# Tuning a minibinder against a ketosteroid isomerase-like protein

The target is a ketosteroid isomerase-like protein from Actinomycetes.

Target sequence: MPSELTKHVFAVVDARDAAPFSRLFAPDGRMIFGNAEPQVGPAAIEAGLSDFYGTIKELHHTLVNEWVVGPDTICELSVRYVRLDSKTVTIPAVTTWHLDDHARIDSYRVFIDLTPVFA

Starting minibinder: MSERERADRENIRGIRRAGRDLEQKVRANDALFRRQDRYFRRRGDERGIRRVARYRAEYMRDAARLRRKLAAAEREAQEALAAEIAS

Predicted complex (target, then binder):
């Protein structure tokens, strides 16, 4: 059974709700997609995720596995994207985050190769 | 083999698969960092060189942290499986 936080994270991301997602982060929390520049703090994270939404039509995360190890969560995912040209791609990803002492996300890293989304 | 044992073995396989997937992604992404480094070095762009090095270092630290967490998850899963077999 996935944790309540994990269910919430992917529900808000799939709904394209950048503001609720960004509020999960600590003031200096970091979100990083692949090789991209880190987004630091809730405002930058919200803006960056909103910008990403503008590059695709839809996304959906299927949770394959979840492992919770202390303050860290590891998610094995299959992510379906509908590209702006209406083609669909499905890509494996591993997302991991760490919770600080106030149960806020201070580190969120997505290991993914987004090449098929923008090819 | 019991349903619980089968589920535990599948969980361990999943952890190992995630580890292999991580290593494949690390190799692919490191190749991209090396290409960017060569690009900036050819142009003498010192700011670009430093930026790529910073992002690569952070990427590799994050990957190393994930390796450690996957190893911890695997140890816990193996202990749970061993306890089930012994029961």
């Amino acid at each position: 059974m996935p944790s309540e936080l994990t269910k919430h994270v992917f529900a808000v991301v799939d709904a394209r709700d950048a503001a609720p997602f960004s509020r999960l982060f600590a003031p200096d929390g970091r979100m990083i997609f692949g090789n991209a520049e880190p987004q630091v703090g809730p405002a930058a994270i919200e803006a960056g995720l909103s910008d990403f939404y503008g590059t695709i039509k839809e996304l959906h995360h299927t949770l394959v596995n979840e492992w919770v190890v202390g303050p860290d969560t590891i998610c094995e995912l299959s992510v379906r994207y509908v590209r702006l040209d209406s083609k669909t791609v499905t890509i494996p990803a591993v997302t991991t985050w760490h919770l600080d002492d106030h149960a806020r996300i201070d580190s969120y890293r997505v290991f993914i190769d987004l090449t098929p989304v923008f090819a | 083999m019991s349903e619980r044992e089968r589920a535990d073995r599948e969980n361990i396989r999943g952890i190992r698969r995630a580890g292999r997937d991580l290593e494949q992604k690390v190799r692919a992404n490191d190749a991209l960092f090396r290409r960017q480094d060569r690009y900036f070095r050819r142009r003498g762009d010192e700011r670009g060189i430093r930026r790529v090095a910073r992002y690569r270092a952070e990427y590799m630290r994050d990957a190393a942290r994930l390796r450690r967490k996957l190893a911890a998850a695997e140890r816990e899963a193996q202990e749970a499986l061993a306890a089930e077999i012994a029961s």

All structures and binding changes here are computed predictions, not lab measurements.

## Design 1: D62W

Does D62W make a better binder, a worse one or an equivalent one?

Prediction: A far worse binder.

Asp62, on the binder's second helix, rests against the target's Arg109 and forms a salt bridge with it. Tryptophan replaces that negative charge with a bulky ring, and the binder can no longer be placed reliably. Either charge or size could be responsible. The starting design remains the reference, the best so far and the base for the next mutation.

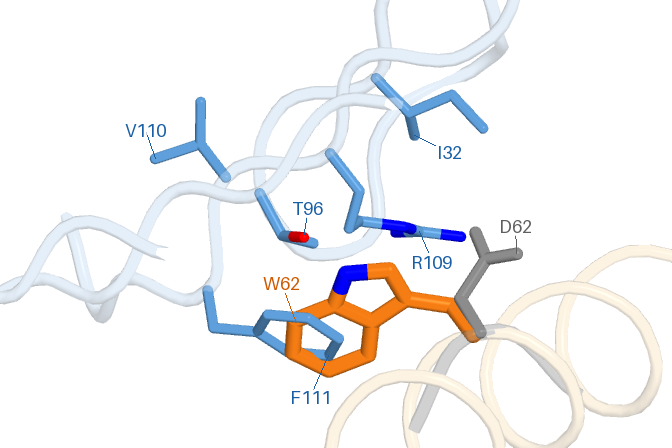
D62W overlaid on the reference pose, with the old side chain gray, the new one orange, and target residues including Ile32, Arg109 and Phe111 blue. Each close-up shows one of several predicted models, with close polar atoms joined by dashes; the discussion ignores those that don't recur across predictions.

## Design 2: A73D

Is A73D likely to reinforce the interaction with the target?

Prediction: No, it is likely to undermine it severely.

Ala73, on the binder's second helix, sits against the target's Trp67. With aspartate, no convincing complex emerges. A carboxylate is costly to pull out of water, and an aromatic neighbour probably offers little in return.

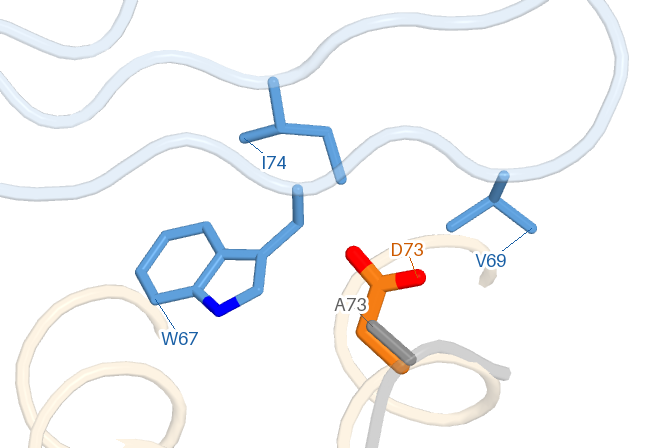
A73D overlaid on the reference pose, with target Trp67, Val69 and Ile74.

## Design 3: E58D

What is the consequence of E58D for binding?

Prediction: Reduced binding.

Glu58, on the binder's second helix, forms a salt bridge with target Arg30 and leans on target Ile32. Aspartate keeps the bridge but loses Ile32, presumably because it is one carbon shorter. A new contact between binder Leu70 and target Trp67 does not make up the difference.

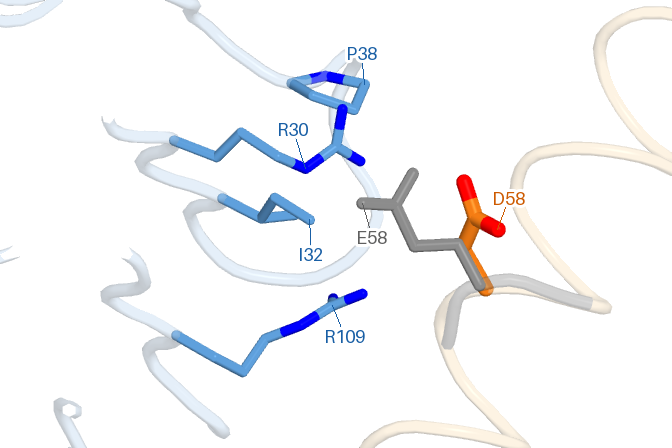
E58D with target Arg30, Ile32, Pro38 and Arg109.

## Design 4: I15R

Is I15R good or bad for binding?

Prediction: Very bad.

Ile15, on the binder's first helix, lays its hydrophobic side chain against target Trp67. With arginine, the binder's placement becomes uncertain. A long, charged side chain seems a poor substitute for compact packing on this ring.

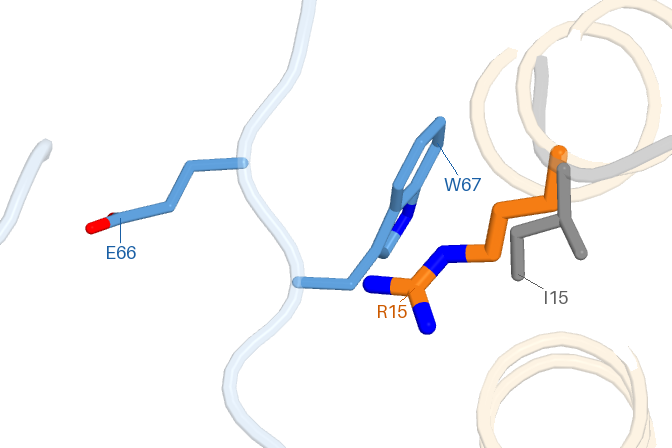
I15R overlaid on the reference pose, with target Glu66 and Trp67.

## Design 5: G14Y

What verdict does G14Y earn?

Prediction: Unfavourable; binding goes down sharply.

Gly14, on the binder's first helix, only grazes the target's Asn65, Trp67 and Glu76. Tyrosine leaves the model without a dependable binding arrangement. The helix may pass too close to the target to admit a large ring.

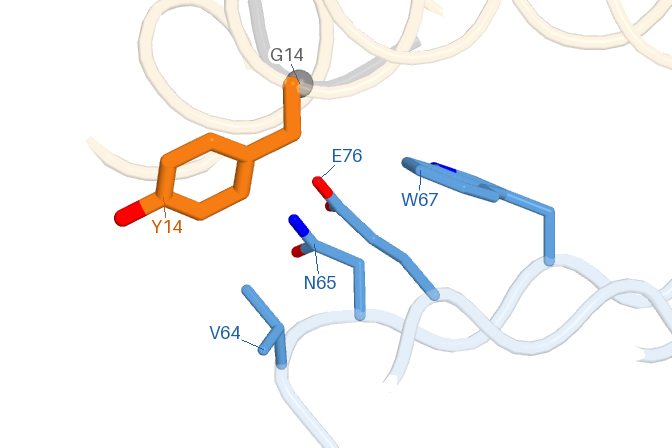
G14Y overlaid on the reference pose, with target Asn65, Trp67 and Glu76.

## Design 6: R65E

Is the R65E binder better, worse or equivalent?

Prediction: Worse.

At position 65 on the binder's second helix, neither arginine nor glutamate keeps a consistent contact with the target, so contacts do not explain the result. Longer-range repulsion from target Asp72 is one possibility.

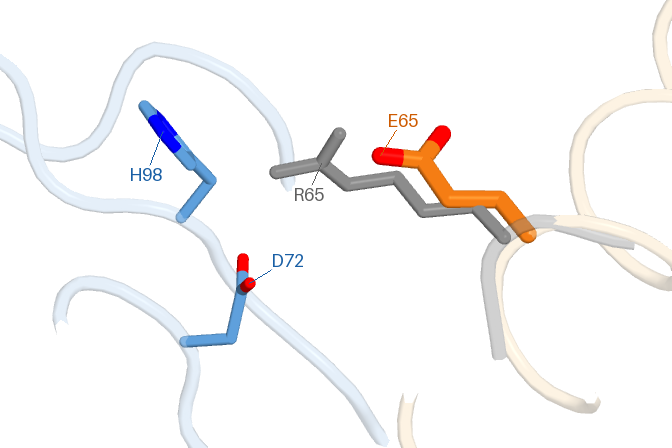
R65E with target Asp72 and His98.

## Design 7: N11E

Should we expect N11E to strengthen the interaction?

Prediction: No, it is likely to weaken it greatly.

Asn11, on the binder's first helix, makes a hydrogen bond to target Trp67. With glutamate, the model cannot settle on a bound position. The added length, the negative charge or both could be the cause.

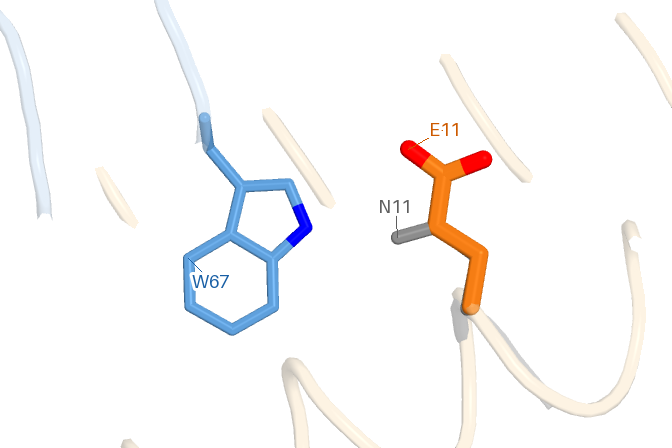
N11E overlaid on the reference pose, with target Trp67.

## Design 8: K69W

How would you sum up the effect of K69W?

Prediction: Greatly reduced binding.

Lys69, on the binder's second helix, lies against the target's Asp72 and Ile74 and forms a salt bridge with the aspartate. Tryptophan yields no trustworthy complex. Lysine's flexible carbon chain and charged tip probably suit this mixed acidic and hydrophobic patch in a way a rigid, neutral ring cannot.

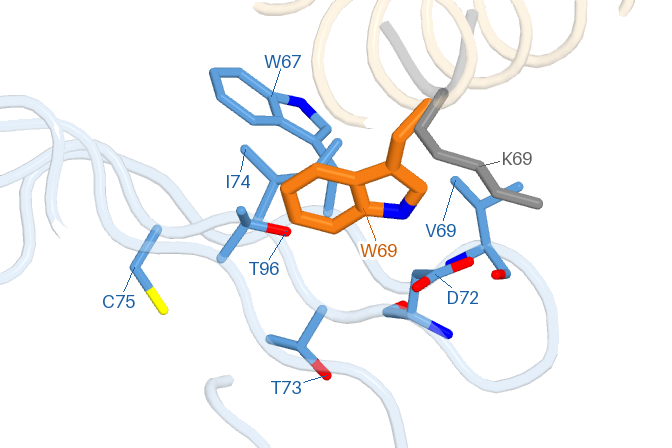
K69W overlaid on the reference pose, with target residues including Asp72, Ile74 and Thr96.

## Design 9: D62S

Good or bad for binding: D62S?

Prediction: Bad, by a wide margin.

Serine is small and polar, but it cannot replace the salt bridge from binder Asp62 to target Arg109, and the binding geometry is again uncertain. Since both serine and tryptophan fare badly, lost charge is a likelier explanation than crowding alone.

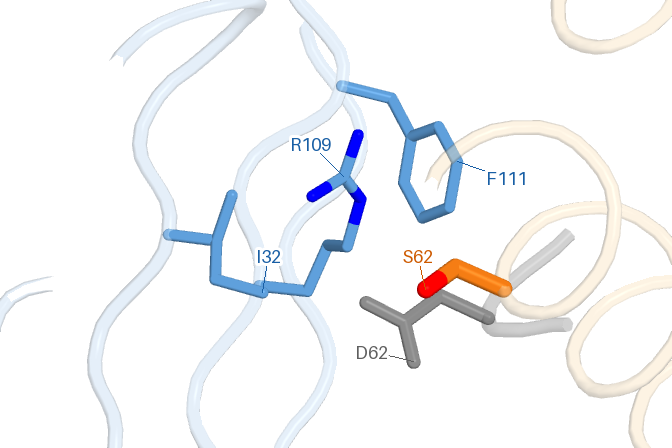
D62S with target Ile32, Arg109 and Phe111.

## Design 10: Y55L

What is the verdict on Y55L?

Prediction: Favourable; binding goes up.

Tyr55, on the binder's second helix, rests on Glu37 and Pro38 in a target loop. Leucine keeps only the Glu37 contact, while binder Arg51, one turn away, gains a salt bridge to that same glutamate. The smaller side chain may give the two charges room to meet. Y55L is carried forward in the new reference.

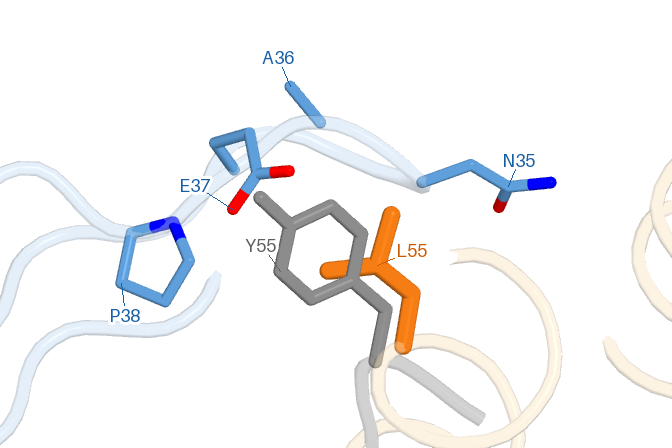
Y55L with target Asn35, Ala36, Glu37 and Pro38.

## Design 11: N11D

Does N11D leave the binder better, worse or equivalent?

Prediction: Far worse.

Aspartate is about the size of the binder's Asn11 and keeps a hydrogen bond to target Trp67, so the contacts do not account for the drop. Taken with N11E, it suggests that negative charge is unwelcome here.

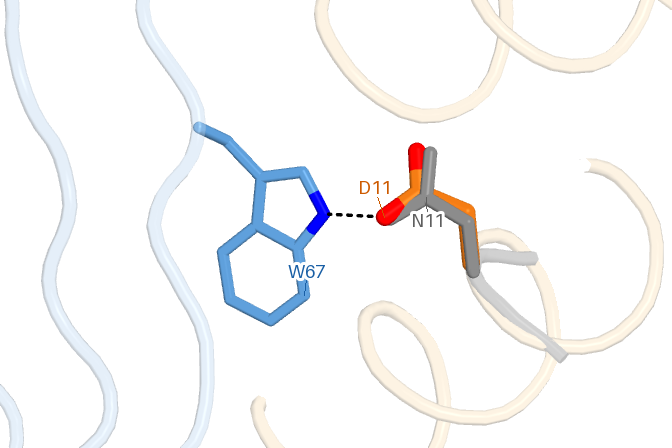
N11D with target Trp67.

## Design 12: R51S

Is the interaction likely to be reinforced by R51S?

Prediction: No, it is likely to be badly undermined.

In the reference, Arg51 on the binder's second helix lies against target Glu37 and pairs with its charge. Serine has neither the reach nor the charge to do so, and no reliable pose results. This supports the idea that the salt bridge contributes to the predicted gain from Y55L.

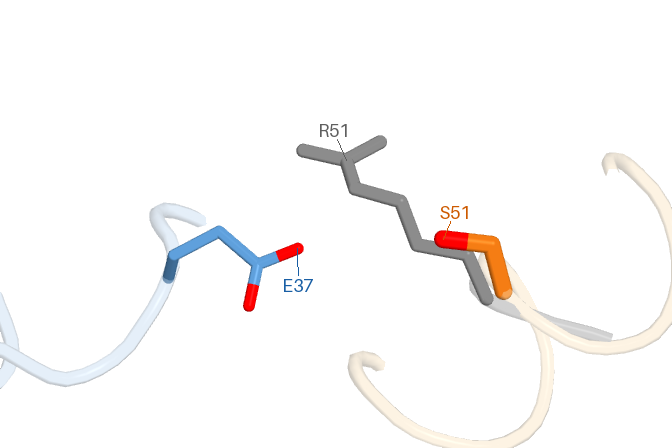
R51S overlaid on the reference pose, with target Glu37.

## Design 13: D62V

What does D62V mean for binding?

Prediction: Sharply reduced binding.

Valine is close in size to the binder's Asp62 but offers target Arg109 only a hydrophobic surface, and the complex is once more poorly defined. Large, small and similar-sized neutral replacements all point to the salt bridge as the likely requirement.

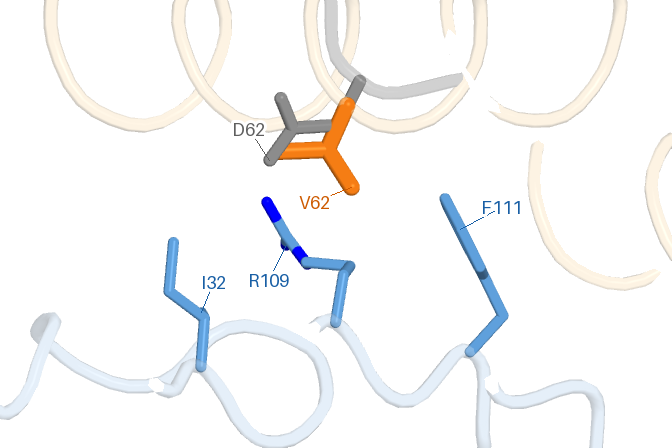
D62V overlaid on the reference pose, with target Ile32, Arg109 and Phe111.

## Design 14: E76A

Is E76A good or bad for binding?

Prediction: Neither; binding stays about the same.

The binder's own Glu76, on its second helix, just brushes the target's Val68 and Val69. Alanine makes no lasting contact, but there seems to be little to lose. The mutation is not carried forward.

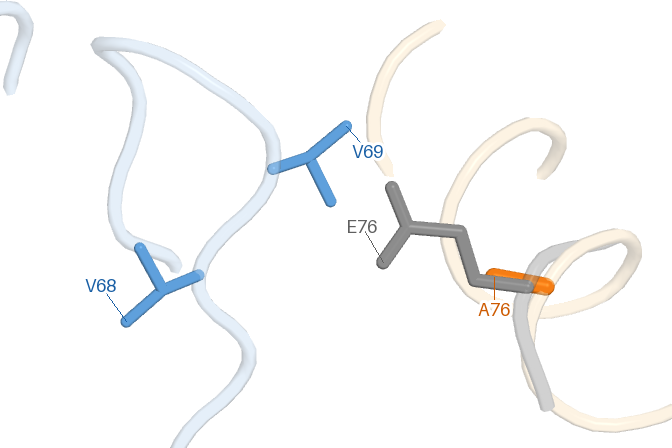
Binder mutation E76A with target Val68 and Val69.

## Design 15: E76R

How would you judge E76R?

Prediction: Unfavourable; binding goes down.

Arginine at binder position 76 skims target Val68 and Val69 much as glutamate does, leaving the decline unexplained by contacts. Because alanine is tolerated, arginine's positive charge or bulk is a more plausible cause than loss of the acid.

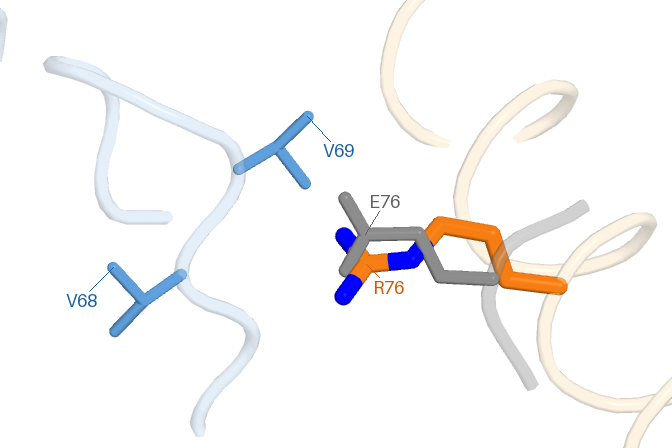
Binder mutation E76R with target Val68 and Val69.

## Design 16: K25F

Does K25F give a better, worse or equivalent binder?

Prediction: A better binder.

In the reference, Lys25 on the binder's first helix touches target Phe111 and Ile112. Phenylalanine keeps both and adds target Pro92, Ala93 and Val94, a nonpolar patch that probably suits a ring better than a charged amine.

Elsewhere, binder Leu32 gains a contact with target Asn35. The binder also loses the packing of Glu58 on target Ile32, along with Leu66's contact and Lys69's hydrogen bond to target Thr96. The predicted balance is favourable, and this design becomes the reference.

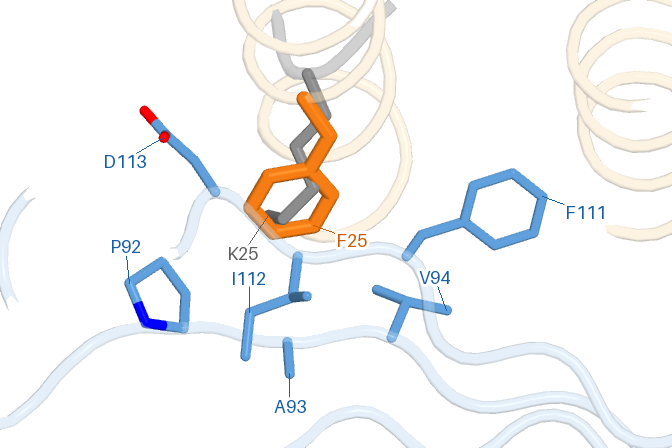
K25F with target Pro92, Ala93, Val94, Phe111 and Ile112.

## What this target wants from a binder

The best design overall is Y55L+K25F. It has a confidently modelled interface and is predicted to bind far better than the starting design.

Final sequence: MSERERADRENIRGIRRAGRDLEQFVRANDALFRRQDRYFRRRGDERGIRRVARLRAEYMRDAARLRRKLAAAEREAQEALAAEIAS

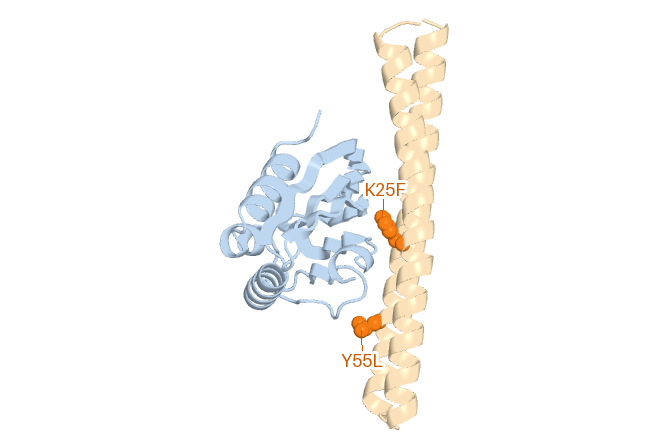
The final complex, with the target pale blue, the binder pale orange and the Y55L+K25F side chains as orange spheres.

The predictions favour nonpolar side chains over the target's hydrophobic strands. Binder Ile15, Ala18 and Leu70 cover target Trp67, while binder Leu22, Phe25, Tyr59, Ala63 and Leu66 gather around target Phe111. Of these positions, only 15 and 25 are probed by mutation, and both prefer the hydrophobic residue to the positively charged one.

Around that core, the predictions favour complementary charges: binder Asp62 with target Arg109, binder Lys69 with target Asp72, binder Arg51 with target Glu37, and binder Glu58 with target Arg30. They also prefer glutamate to aspartate at binder position 58, leucine to tyrosine at 55, neutral asparagine at 11 and tiny glycine at 14.

The binder changes to avoid, by these predictions, are acids at 11 or 73 beside target Trp67, a bulky ring at 14, neutral replacements at 51, 62 or 69, and charge reversals at 65 or 76, even though those last two positions make little direct contact.